The target is the COX assembly mitochondrial protein from Rhodymeniophycidae.

Target sequence: MSHQTGRDIVSQAELEDLVAARASRDPVPILKHKADAVVMRRLKDVALRGCEGHVRTLAECSEGRLLSVVWHCRAFSKAVDQCMREYGADEHLKDELRRRHGAKYPRAVKGYRESSNIIEEKTEATT

Starting minibinder sequence: GISMRKLAEIFAEEFDRKYDDYYDDDGDDFGFDSKKRDSLAEQFVSLVLENFGDKLSDSDKKILEKNSDFLFDRFLYLYAYLRMQEAQ

In silico complex, binder last:
């Protein structure tokens, strides 16, 4: 029973590659709405891998707990939430995921823009 | 006893397709469709009550219902963690 909207789990190697690649200055594809939503879902999967240590700690605190997770594991839960928000706010990571998606699915691309939120080197005097 | 980890293990077999289905293109920051999420959160509460309701006091059921969004979000994190472990 495969699900067409399901995503492969992000490996540690894939995460490390994405983190390294987010320094890219290559143009960023502007994706059709549905394609960008797919990218945002992938971003969540990336975030879960990057936050795995926090999720593991929450899982350990949750052992043998159901309702008491609300008060006994609240700090660990907040640490996961904060980690996830940090990934969700990483515009360079989003843009790299957009580049990979647009390369894989060129028909989803409506155009291109410059990479966001980079302190770009200004053109120096022409040599 | 009953725990969030055990619920995530139970749901992994039953909820796998449903979990992926609520990733929709009209969702929030991560692509969550809030209406589909709320529906799954209601199903989560129903499943807890169906499977463990006879072991929960009236006070416990009140806490479950009052904190259902928080507990469901924690369930989703644990479910994702179990999927990551299975992929290794």

Every structure and binding outcome here is predicted by computation, and none has been measured.

## Trial 1

What does I2T, in the binder's opening loop, do to binding?

Prediction: The design is predicted to bind about as tightly as the start, which is kept. Ile2 rests against target Leu66, whereas the smaller, more polar threonine only grazes target Gly64, so that hydrophobic contact seems dispensable.

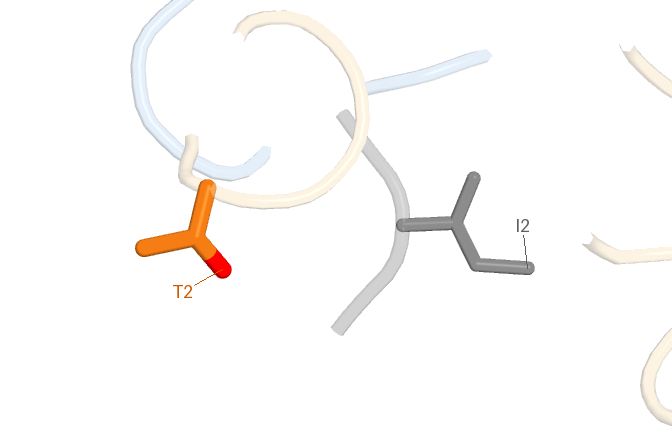
I2T, with the old side chain (gray) overlaid on the new (orange) and no target residue (otherwise blue) near enough to draw. In every panel, a dashed line is a polar contact in that particular model; the text follows the consensus of the predictions, so the two can differ.

## Trial 2

How do L7M in helix 1 and L78A in helix 3 fare together?

Prediction: The pair is predicted to bind more weakly and is dropped. Met7 only brushes target Leu66, where leucine packs, and Ala78 no longer reaches target Ala59. Binder Met4 gains target Ser62, but binder Met84 loses target Leu48. Thinner hydrophobic packing at either site could be responsible.

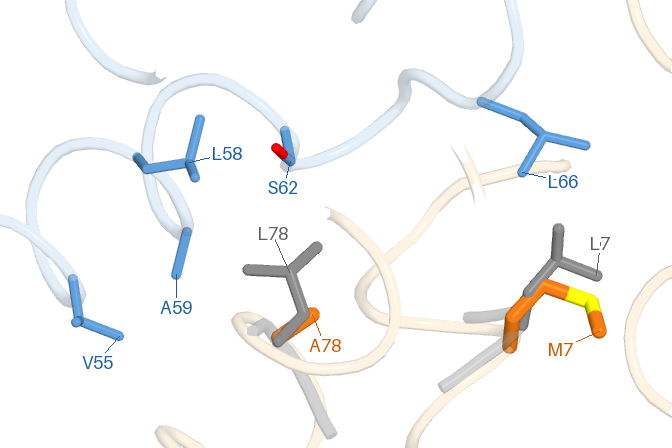
L7M and L78A with target Val55, Leu58, Ala59, Ser62 and Leu66.

## Trial 3

What follows from D25P, in the loop after helix 1?

Prediction: This design is predicted to bind more tightly and becomes the best design so far. Asp25 skims target His33 and Ala37, while proline settles against His33. Its ring may help both by offering a nonpolar surface and by stiffening the loop.

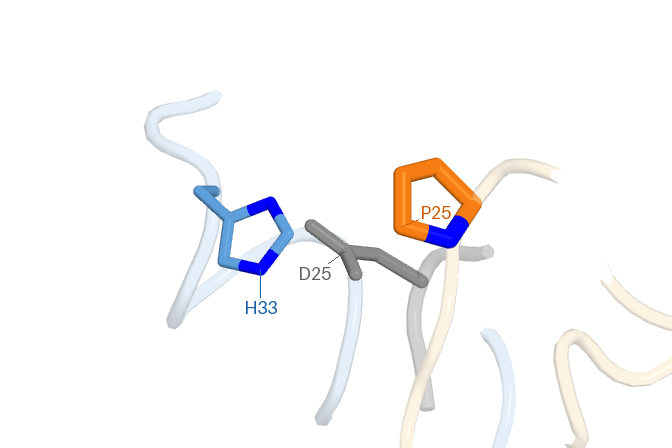
D25P beside target His33, with the old binder overlaid on the new pose.

## Trial 4

With Pro25 in place, what do the loop replacements D26Y and D29E do?

Prediction: Predicted binding is essentially unchanged, and neither is kept. Position 26 makes no lasting target contact either way. Glu29 preserves aspartate's charge and its contact with target Gly88, and also reaches target Arg85, without evident benefit.

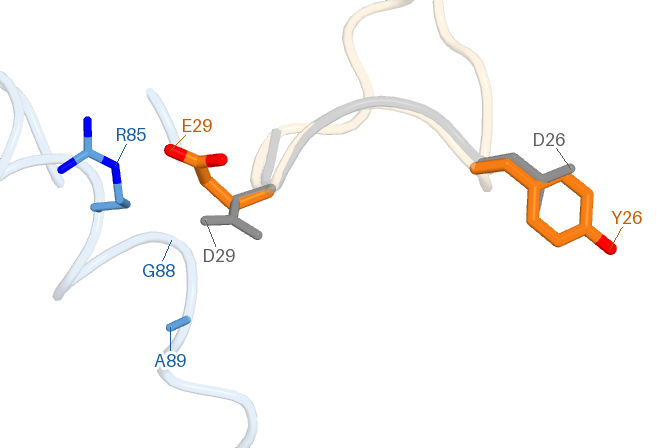
D26Y and D29E with target Arg85, Gly88 and Ala89.

## Trial 5

How does the binder respond to D16Q in helix 1 and L64V in helix 3?

Prediction: It is predicted to bind more weakly, so both are discarded. Asp16 forms a salt bridge with target Arg7, whereas neutral glutamine merely grazes target Lys44. Val64, like leucine, meets target Leu67. The lost charge pair is the likelier cause, though neither replacement is tested alone.

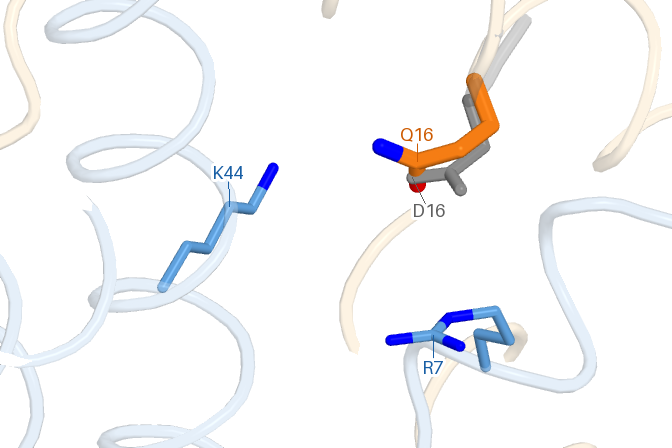
D16Q with target Arg7 and Lys44.

## Trial 6

What is the effect of S39I in helix 2?

Prediction: Binding is predicted to stay level, and serine remains. Neither the small polar side chain nor the branched hydrophobic one steadily engages the target.

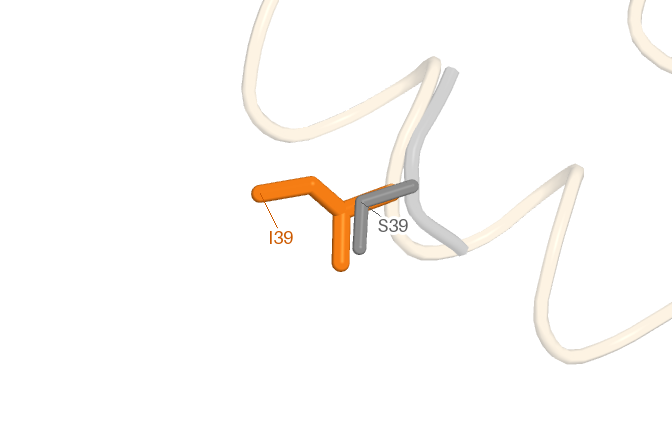
S39I, with no target residue close enough to show.

## Trial 7

What happens with F30M, in the loop before helix 2?

Prediction: The variant is predicted to bind more weakly and is set aside. Phe30 nestles among target Leu43, Lys44, Ala47, Met84 and Gly88, and methionine retains only Met84. A flexible chain apparently cannot cover this patch as a broad ring does, even though binder Tyr23 gains a hydrogen bond to the backbone of target Met40.

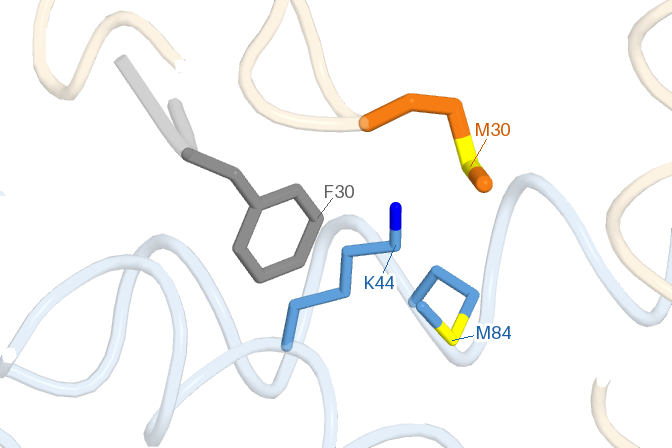
F30M in overlay, with target Lys44 and Met84.

## Trial 8

How does E13Q in helix 1 compare with the best design so far?

Prediction: Weaker binding is predicted, so Glu13 stays. Neither residue holds a steady target contact, and binder Met4 even gains target Val69. A negative charge is removed, but the contacts do not explain the result.

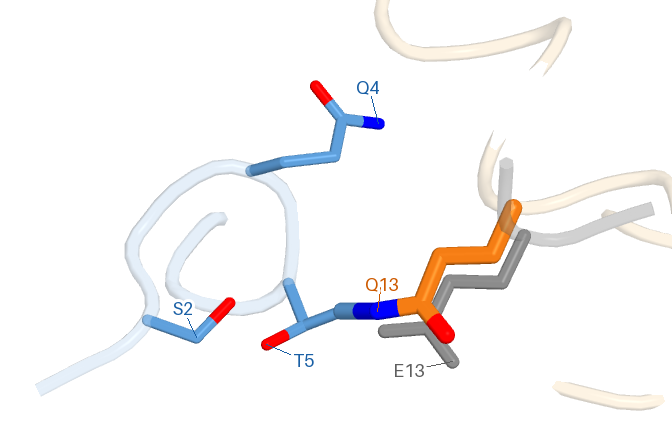
E13Q with target Ser2, Gln4 and Thr5.

## Trial 9

What does the loop replacement D29H do?

Prediction: With histidine, the design is predicted to bind more weakly and is dropped. Position 29 loses target Gly88. Binder Tyr77 and Arg83 also lose target Leu48 and Ile9, respectively, while binder Tyr81 gains target Glu52. Since glutamate is tolerated in trial 4, this position may prefer an acid.

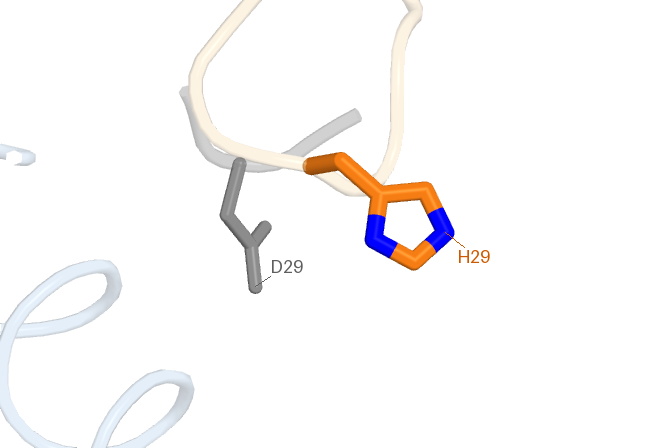
D29H in overlay, with no target residue within drawing range.

## Trial 10

What comes of combining D29M in the loop with F70L in helix 3?

Prediction: The combination is predicted to bind more weakly, and neither is retained. Met29 trades target Gly88 for target Met84. Phe70 spans target Val69, Val70 and Ser77, but leucine reaches only Val70. The pose also shifts, rearranging helix 1 contacts, so the loss could reflect the missing acid, the missing ring or both.

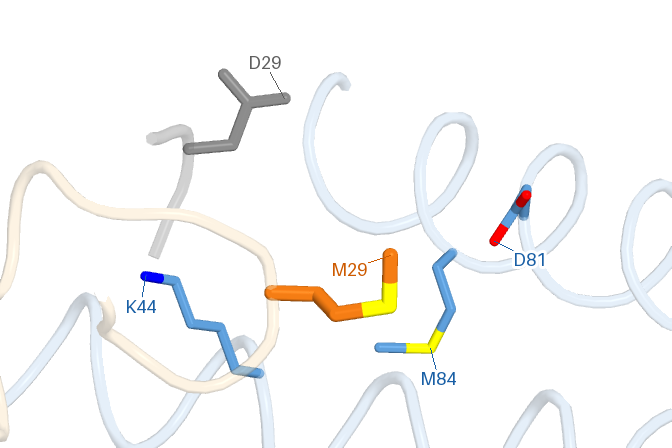
D29M in overlay, with target Lys44, Asp81 and Met84.

## Trial 11

How does L76V in helix 3 fare?

Prediction: It is predicted to bind far more weakly and is rejected. Leu76 has no steady target contact, and valine just brushes target Lys44. Binder Tyr19 loses that lysine, while binder Asp16 gains a salt bridge to target Arg41. These changes hardly explain so large a drop; valine, branched close to the backbone, may disturb the helix or the binder's internal packing.

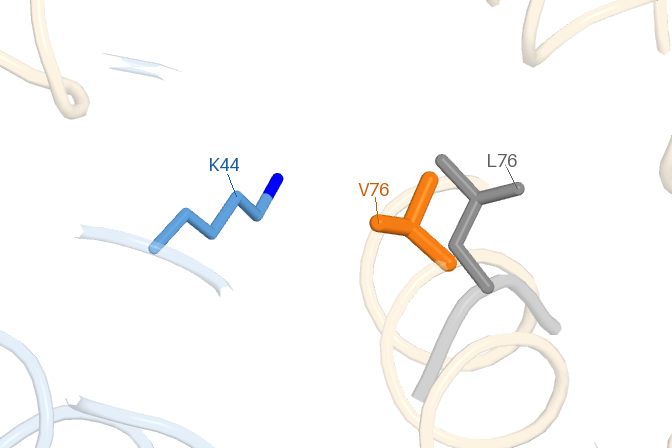
L76V beside target Lys44.

## Trial 12

What results from D28N in the loop and R74V in helix 3?

Prediction: The pair is predicted to bind more tightly, and both join Pro25 in the best design so far. Position 28 has no steady target contact in either form. Arg74 lies against target Leu58, hydrogen-bonds to target Ser77 and forms a salt bridge with target Asp81, whereas valine only grazes the first two.

Binder Met4 gains target Val69, but binder Asp73 now sits near the like charge of target Asp81. The contacts do not readily explain the gain, and neither replacement can take sole credit.

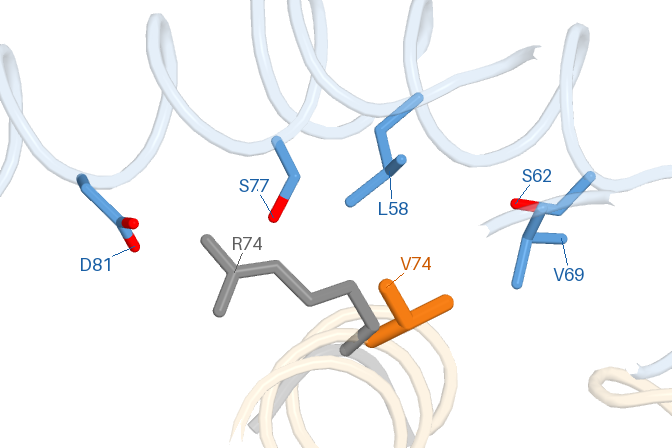
R74V with target Leu58, Ser62, Val69, Ser77 and Asp81.

## Trial 13

What does S46D, adding a charge to helix 2, do?

Prediction: The design is predicted to bind about equally well, so Ser46 stays. Neither residue makes a lasting target contact, and small shifts elsewhere, such as binder Tyr23 exchanging target His33 for Arg41, have little net effect.

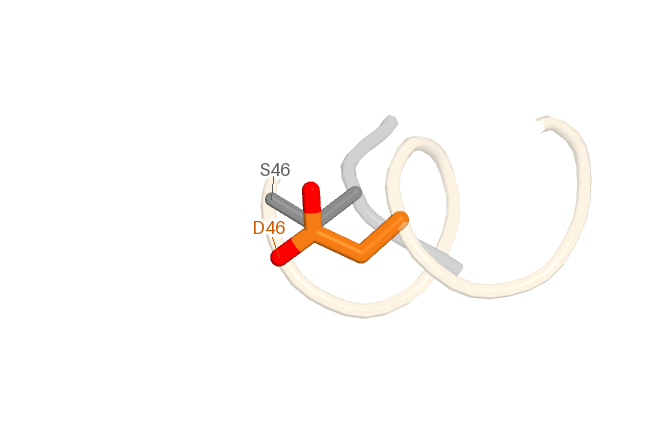
S46D, with no target residue near enough to appear.

## Trial 14

How does D60L in helix 3 affect the design?

Prediction: No real change in binding is predicted, and aspartate is retained. Both side chains lean on target Leu67. Leucine looks the more natural partner for it, and binder Leu71 joins in, but binder Asp20 and Tyr23 each lose a contact, perhaps offsetting any gain.

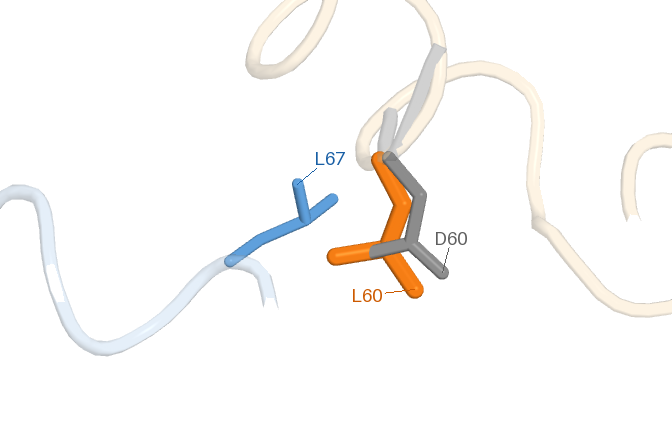
D60L beside target Leu67.

## Trial 15

What happens with E9Q in helix 1?

Prediction: Predicted binding holds steady, and the replacement is not adopted. Neither the acid nor the amide consistently touches the target, so this charge seems to matter little.

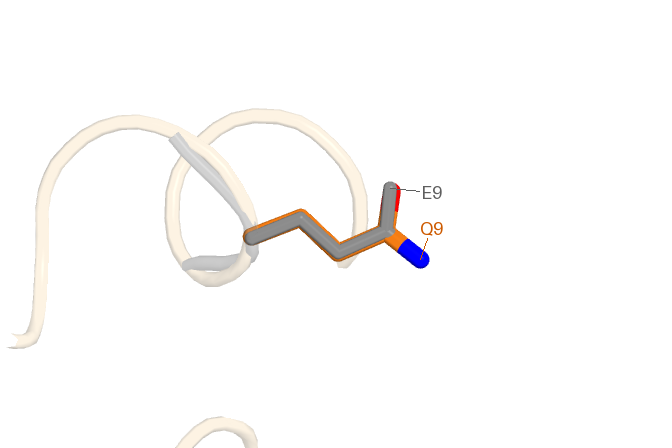
E9Q, with no target residue close enough to draw.

## Trial 16

How do the neighboring helix 3 replacements Y77G and L78I fare?

Prediction: This variant is predicted to bind far more weakly and is discarded. Tyr77 covers target Leu48, Leu58, Val80 and Met84 and hydrogen-bonds to target Asp81, while glycine scarcely reaches target Val55. Binder Asp16 and Asp20 also lose their hold on target Arg7 and Arg41, respectively. Ile78 keeps leucine's contacts with target Ala59 and Ser62, so suspicion falls on glycine, which removes the ring and tends to destabilize helices.

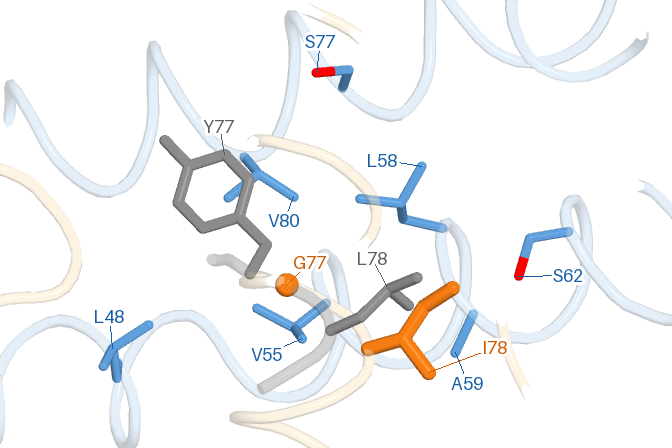
Y77G and L78I with target Leu48, Val55, Leu58, Ala59, Ser62 and Val80.

## Trial 17

What do M4D in helix 1 and A87R in helix 3 do together?

Prediction: Much weaker binding is predicted, and neither is kept. Met4 lies against target Leu66 and Val69 and shares a backbone hydrogen bond with target Arg65. Aspartate loses these interactions, only skimming target Ser62, Gly64 and Arg65. Arg87 still meets target Ile9, as alanine does. A charge at a hydrophobic patch is the likelier cause, although it is not tested alone.

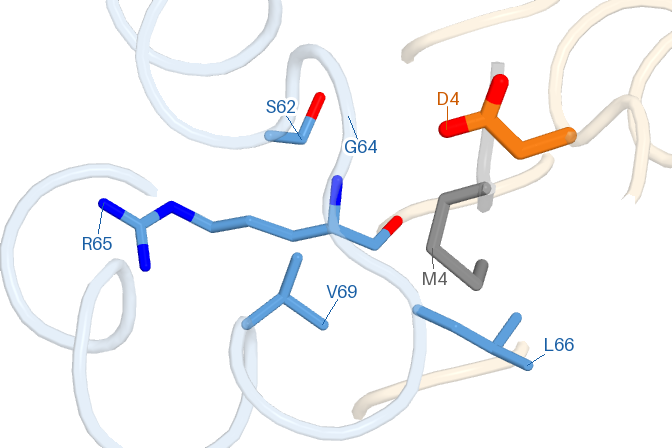
M4D with target Ser62, Gly64, Arg65, Leu66 and Val69.

## Trial 18

What is the effect of D60E and I63F in helix 3?

Prediction: The pair is predicted to bind about as tightly as the best design so far and is not carried forward. Glu60 stays on target Leu67. Phe63 keeps isoleucine's contacts with target Leu67 and Trp71 and adds Val70, while binder Asp20 loses its salt bridge to target Arg7. The extra bulk brings no evident advantage.

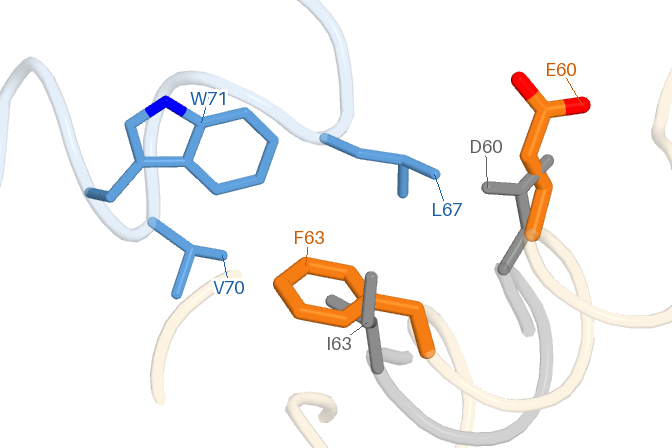
D60E and I63F with target Leu67, Val70 and Trp71.

## The overall best design

The design from trial 12, carrying D25P, D28N and R74V, is the overall best. It is predicted to bind far more tightly than the start, with a confidently modelled interface.

Final sequence: GISMRKLAEIFAEEFDRKYDDYYDPDGNDFGFDSKKRDSLAEQFVSLVLENFGDKLSDSDKKILEKNSDFLFDVFLYLYAYLRMQEAQ

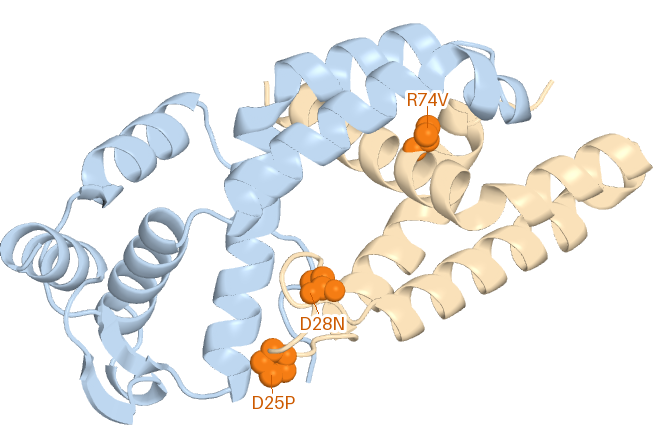
The final complex, with the target pale blue, the binder pale orange and the D25P, D28N and R74V side chains as orange spheres.

## What this target wants

The predictions favor large hydrophobic side chains against the target's helices and its Leu66 to Trp71 loop. Binder Met4, Ile63, Leu64 and Phe70 cover that loop, while Phe30, Tyr77, Leu78, Tyr81 and Met84 lie along the helices. Binder Asp16 and Asp20 pair with target Arg7. Proline is favored at binder position 25, acids at 13 and 29, and leucine at 76, while Asn28 and Val74 are supported only as a pair.

The predictions argue against removing the ring at binder position 30 or placing valine at 76. On the less certain evidence of paired replacements, they also discourage a charge at 4, a neutral residue at 16, and smaller side chains at 70, 77 and 78.